# Fitting a nanobody to a DUF4783 protein

An arginine stands out on the target's binding face, a positive charge on strands that also carry several glutamates and a hydrophobic patch. The target is a DUF4783 domain-containing protein from Salinivirgaceae, and the binder is a 121-residue nanobody. Every structure and binding effect described here comes from computation, not experiment.

Target sequence: MLKQIGTVLLLITAFHLHSQTALEMPKKLDLGIKKGDASIVARFFNENLEMAIEGDENIYSARQAEFVLQKFFRAHKPKSFYINHQGGKTNTSYIIGTLSTENGSFKMILLLKKSDISVKIHQLRIENE

Starting binder: QVQLVESGGGLVQAGGSLRLSCAASGYTSLITAYGWFRQAPGKEREGVAAMRWVGGATLYADSVKGRFTISRDKGKNTVYLQMDSLKPEDTATYYCAAQTIRSIDEGFSHWGQGTQVTVSS

That arginine, R125, initially lies against binder W53 and forms backbone hydrogen bonds with CDR1. Binder R52 pairs with target E50, and framework residues R72 and K74 with target E57. CDR3 covers the target's hydrophobic Y94, I109 and L111. Each step makes swaps in the parent sequence, meaning the best design so far.

## 1. L30N/R52S/G55E

Once L30N/R52S/G55E is made, the binder is predicted to grip far more loosely than the parent sequence does. No reliable pose emerges. The swaps remove the leucine resting on target I96 and the arginine paired with target E50, and add an acid near target E57. Any of these could hurt, and none is kept.

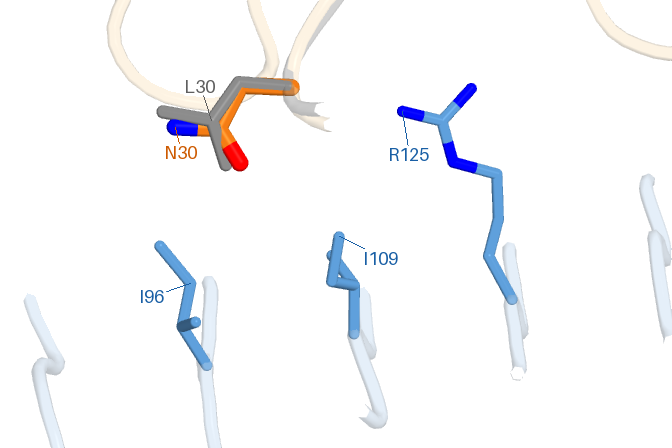
L30N overlaid on the parent pose near target I96, I109 and R125, with the old side chain gray, the new one orange and target residues blue. The close-ups each come from a single predicted structure, whose polar contacts are dashed; the text counts only contacts that most of the models share.

## 2. W53N

What W53N produces is essentially unaltered predicted binding. The CDR2 tryptophan lies against target R125, whereas asparagine only grazes target E57, and binder I31 loses its backbone hydrogen bond to R125. The large ring therefore seems dispensable here. The parent sequence stays.

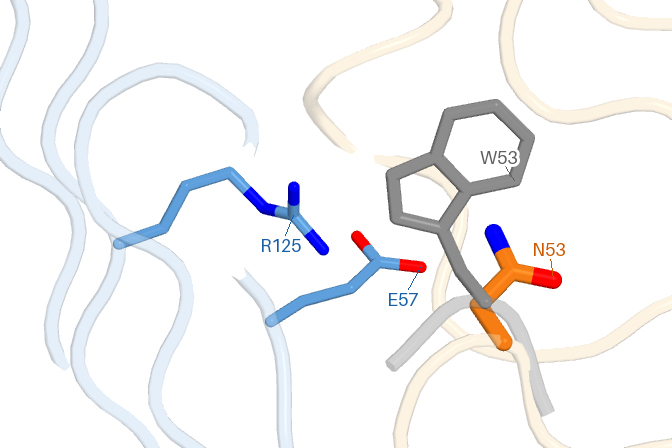
W53N beside target E57 and R125.

## 3. W53R/A57S/D105G

W53R/A57S/D105G appears inconsequential for modelled binding. Binder R53 forms salt bridges with target E57 and E127, though it lies against the like-charged R125. Meanwhile, the bridges from binder D105 to target K113 and from binder K74 to target E57 disappear, as does the backbone bond of binder I31. Binder position 57 makes no lasting contact either way. Gains and losses may cancel, and the swaps are dropped.

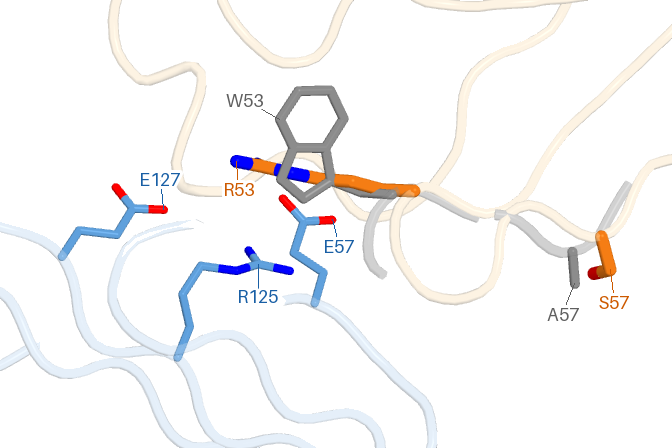
W53R and A57S with target E57, R125 and E127.

## 4. Y27R/S29A/V54N

Predicted outcome of Y27R/S29A/V54N: a greatly destabilized complex. The variant cannot be placed with confidence, so only the old contacts offer clues. Alanine lacks the hydroxyl with which binder S29 bonds to target K107, and asparagine puts a polar group where V54 fits against target E50, E57 and N58. Binder Y27 has no stable contact to lose. The parent sequence is retained.

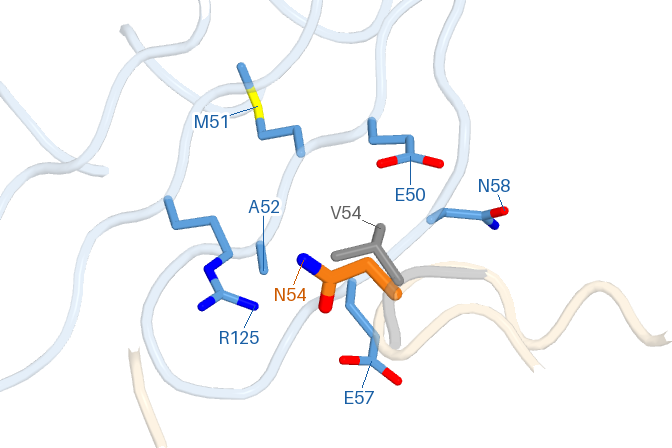
V54N overlaid on the parent pose, among target E50, E57 and N58.

## 5. R52Q

With R52Q made, the binder is expected to hold the target far more loosely than the parent sequence does. No dependable pose is found. Glutamine can donate hydrogen bonds but lacks the charge for a salt bridge with target E50. Because this swap comes alone, it suggests that the pairing anchors CDR2. Binder R52 stays.

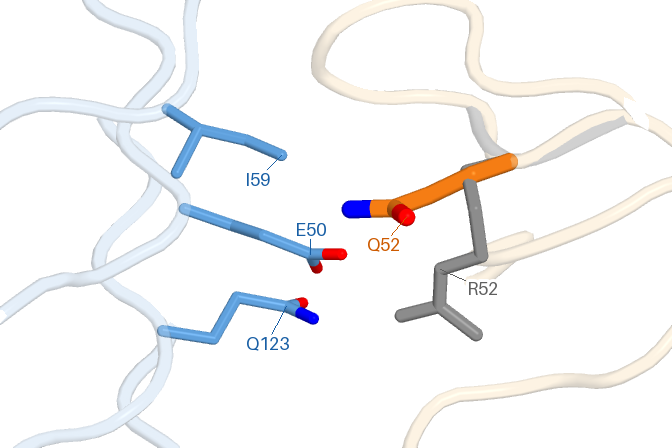
R52Q overlaid on the parent pose, near target E50, I59 and Q123.

## 6. G55F

G55F produces tighter predicted binding. The new CDR2 ring only brushes target E57 and I59, much as glycine brushes E57 and N58, so its own contacts explain little. The benefit may be indirect: binder W53 gains a hydrogen bond to target E50 and settles against E50 and Q123, although binder K74 loses its salt bridge. G55F enters the parent sequence.

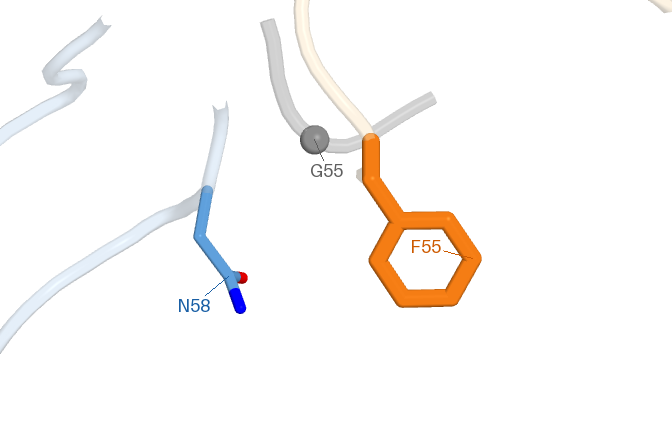
G55F next to target N58.

## 7. R102M/I104L/S109D

R102M/I104L/S109D appears beneficial to computed binding. In the parent's CDR3, I104 only skims target T92, while leucine nestles against G88, K89, T92 and S93. Binder M102 rests on target Y94 as the arginine does, and binder position 109 remains without steady contact. Elsewhere, binder I101 gains packing against target I109, and binder W53 trades its E50 hydrogen bond and Q123 contact for target M51. The leucine's fit is a plausible cause, but it is not isolated. All three swaps carry forward.

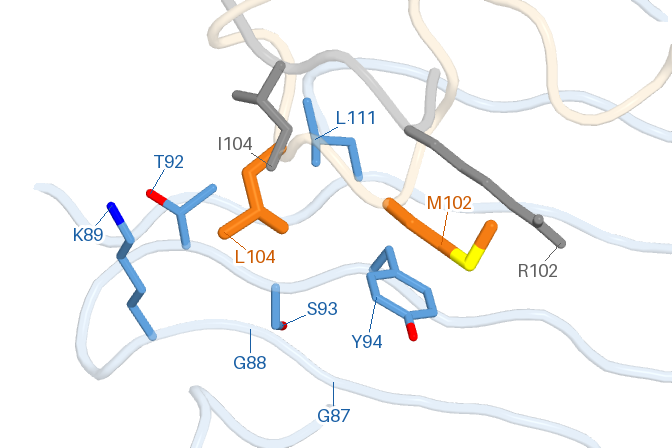
I104L and R102M with target G88, K89, T92, S93 and Y94.

## 8. W53R

Modelled outcome of W53R: the complex is about as stable as before. Tryptophan spreads across target E50, M51, A52, E57 and R125. Arginine keeps the R125 contact, despite their shared charge, and bridges to target E127, while binder R72 loses its bridge to target E57. The new charge pair seems only to repay what is lost, so the parent sequence is unchanged.

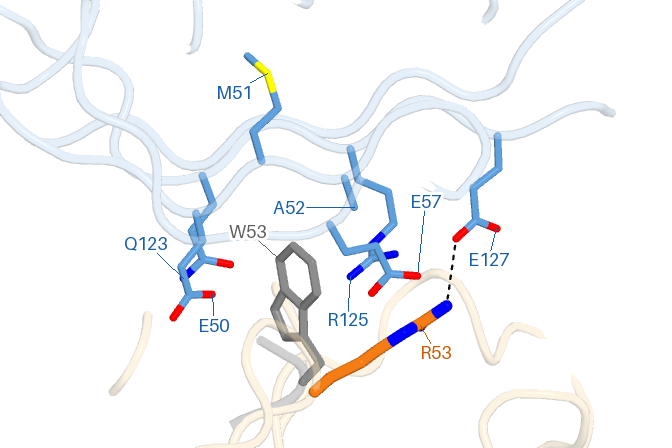
W53R among target E50, M51, E57, R125 and E127.

## 9. A33G/W53R/F55G

Once A33G/W53R/F55G is made, the binder is predicted to grip more tightly than the parent sequence does. Binder R53 again bridges to target E127 alongside R125. Neither A33 nor F55 has a steady target contact in the parent, and of the new glycines only G55 grazes the target, at I59. Binder Y27 now leans on target K107, and binder V54 shifts from target I59 to E57.

Since W53R alone is neutral, the gain seems to need at least one glycine, perhaps to let the loops settle differently. This variant becomes the parent sequence, undoing G55F.

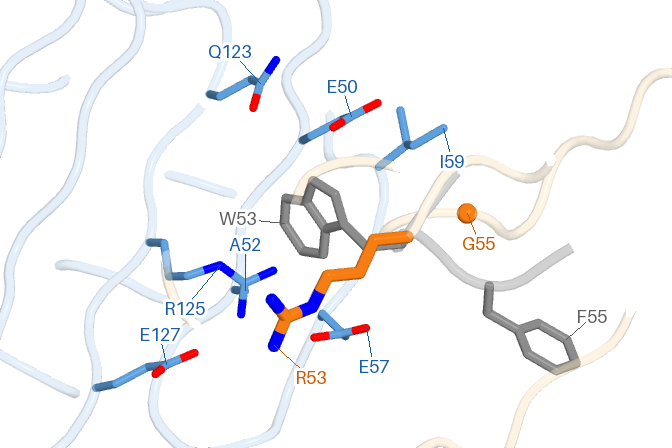
W53R and F55G with target E57, I59, R125 and E127.

## 10. T32I/S103N/L104V

What T32I/S103N/L104V produces is much weaker predicted binding. The shorter valine leaves target G88, K89, T92 and S93 for L111, while contacts at binder positions 32 and 103 hardly change. Binder Y27, R53 and D105 also lose their links to target K107, E127 and Q123, respectively. Losing the leucine is the likeliest cause, though the other swaps may contribute. None is kept.

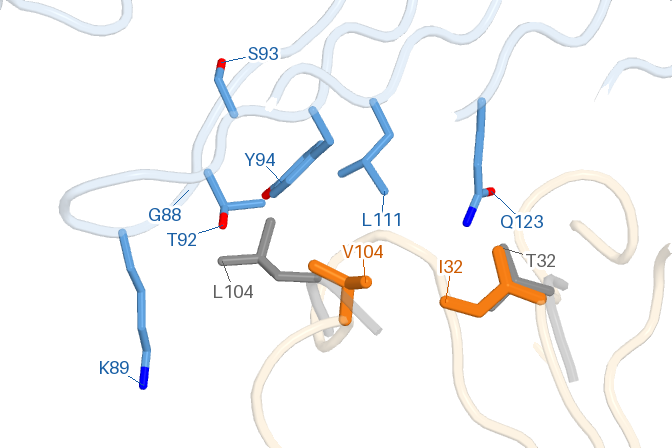
L104V and T32I with target G88, T92, L111 and Q123.

## 11. M102R/L104I/D109S

M102R/L104I/D109S appears strongly detrimental to modelled binding. It reverses step 7. Binder position 102 still lies on target Y94, and binder position 109 still has no steady partner. Isoleucine, like valine, sits on target L111 instead of the leucine's patch, which suggests that branching next to the backbone suits that patch poorly. Binder D105 and E106 also lose their bonds to target Q123 and K89. The parent sequence stands.

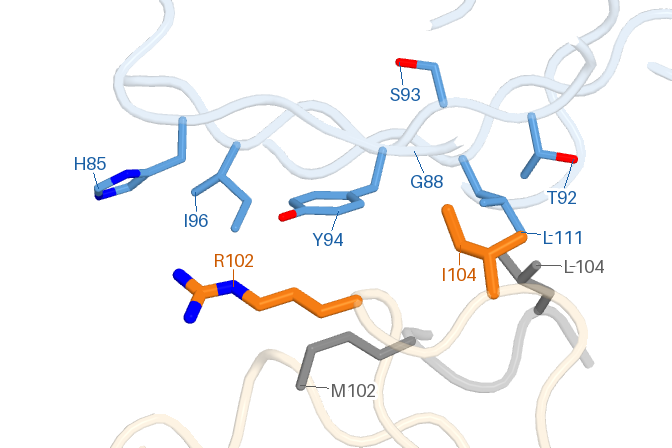
L104I and M102R near target G88, T92, S93, Y94 and L111.

## 12. S29R

Computed outcome of S29R: a destabilized complex. The CDR1 serine hydrogen-bonds to target K107 and E127. Arginine makes a salt bridge with E127 but gives up K107, and binder R53 loses its own bridge to E127, possibly through competition. Binder Y27's packing and R72's salt bridge go too. The new charge pair apparently costs more than it brings, and serine stays.

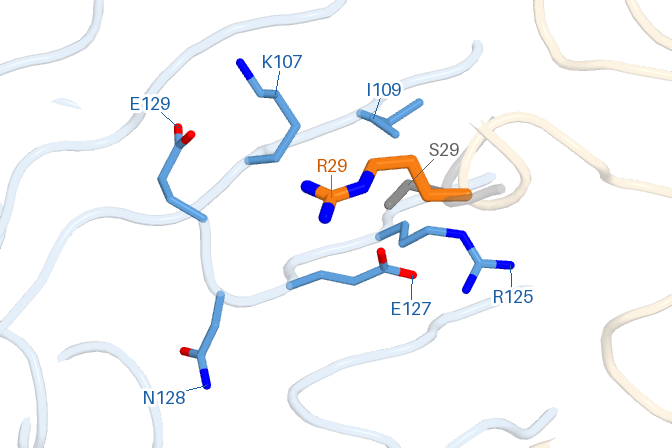
S29R near target K107, R125 and E127.

## 13. S29N

After S29N, the binder is expected to grip more loosely than the parent sequence does. Asparagine keeps a hydrogen bond to target E127, lies against it and adds a backbone bond to target R125. However, target K107 loses both its hydrogen bond from this position and its contact with binder Y27, which may outweigh the additions. The swap is set aside.

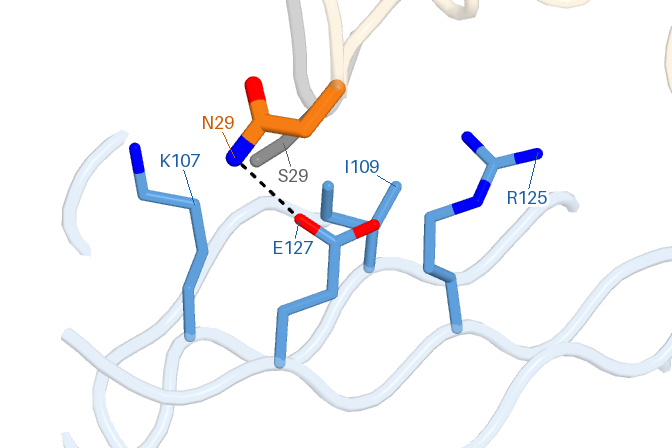
S29N with target K107, I109, R125 and E127.

## 14. Y27F/R53F/V54L

Y27F/R53F/V54L produces far weaker computed binding. Binder F27 no longer rests on target K107, and F53 lies against target E57 with no charge to offer E127. The larger L54 keeps target E50 and E57 but exchanges N58 for Q123. Binder D105 loses its hydrogen bond to Q123 and ends up against target L111, near the like-charged E50. Extra hydrophobicity seems a poor trade on this polar surface, though no single swap can be blamed. All are discarded.

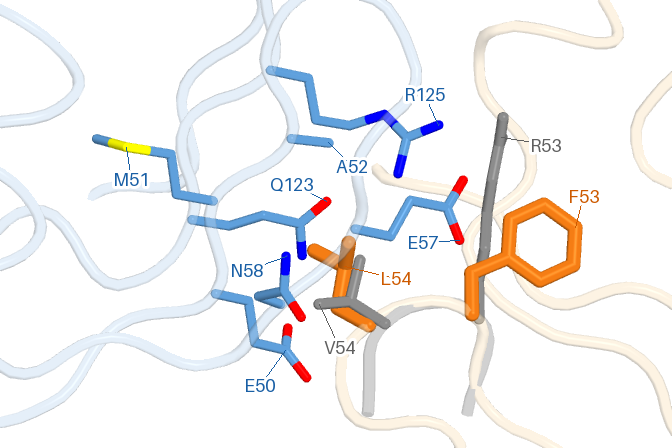
V54L and R53F among target E50, E57, N58, Q123 and R125.

## 15. R53P/V54T/D105N

R53P/V54T/D105N appears highly detrimental to predicted binding. Proline gives up target R125 and E127, scarcely reaches E57 and may constrain CDR2. Threonine, similar in shape to valine, keeps the same target neighbours. Binder N105 only brushes target L111 and Q123, losing the aspartate's hydrogen bond, and binder Y27 comes off target K107. These losses cannot be weighed separately, and the parent sequence is kept.

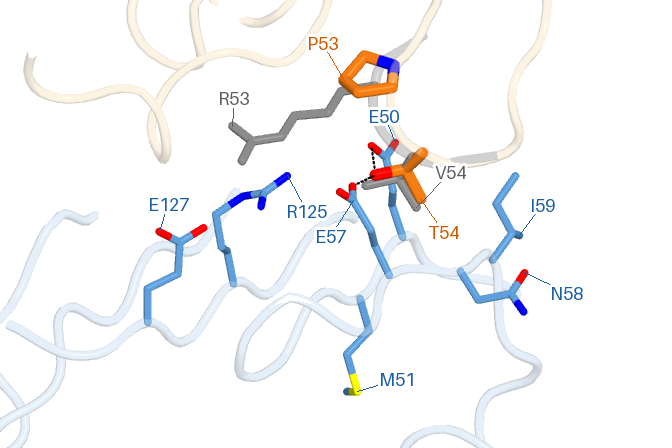
V54T and R53P with target E50, E57, N58, R125 and E127.

## 16. S29K

Predicted outcome of S29K: a less stable complex. Lysine lies along target E127 but makes neither of serine's hydrogen bonds, and a new contact between binder I101 and target I96 does not appear to compensate. As with arginine and asparagine, the bond to target K107 is missing, suggesting that a small hydroxyl fits this spot best. Serine remains.

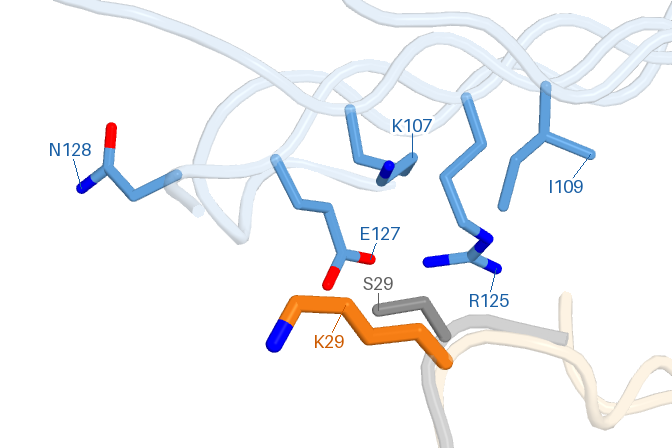
S29K beside target K107, R125 and E127.

## 17. L104F

Once L104F is made, the binder is predicted to hold the target more loosely than the parent sequence does. Phenylalanine keeps the leucine's neighbours and also reaches target G87 and Y94, so the contacts alone do not explain the decline. The rigid ring may fit less comfortably despite touching more. Leucine is retained.

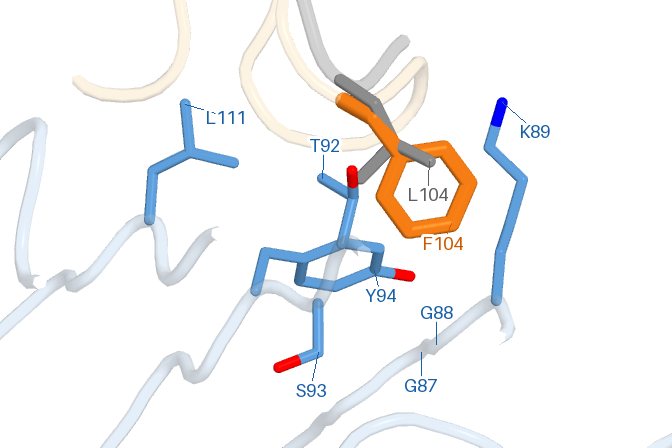
L104F against target G87, G88, K89, T92, S93 and Y94.

## The resulting design

The best design overall comes from step 9. It differs from the start by A33G/W53R/R102M/I104L/S109D and is predicted to bind far better, with a confidently modelled interface.

Final binder: QVQLVESGGGLVQAGGSLRLSCAASGYTSLITGYGWFRQAPGKEREGVAAMRRVGGATLYADSVKGRFTISRDKGKNTVYLQMDSLKPEDTATYYCAAQTIMSLDEGFDHWGQGTQVTVSS

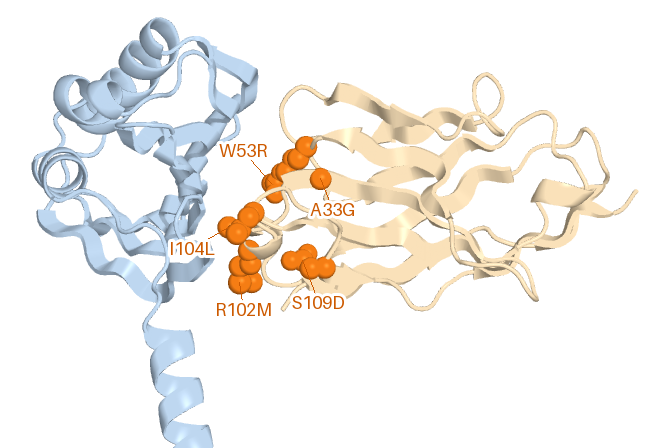
The whole final complex, with the target pale blue, the binder pale orange and side chains that differ from the start as orange spheres.

## What this target wants from a binder

The predictions favor positive charges facing the target's glutamates. Binder R52 against target E50 has the clearest support, and framework R72 pairs with target E57. Binder position 53 is more tolerant: arginine reaches target E127 in the best design but brings no gain alone. Beside it, V54 fits against target E50, E57 and N58, and every variant replacing it fares much worse, though always with other swaps present.

In CDR1, the models prefer a small serine at position 29, bonding to target K107 and E127, with Y27 and L30 resting on target K107 and I96. In CDR3, they favor leucine at position 104 against target G88, K89, T92 and S93. Binder I101 and M102 cover the hydrophobic patch around target Y94, while binder D105 and E106 supply polar links to target Q123 and K89.

The predictions argue against removing the charge at binder position 52, enlarging position 29, or placing an aromatic ring, and probably a beta-branched side chain, at 104. On this surface, an added contact or salt bridge does not by itself mean tighter predicted binding, especially when it displaces an existing one.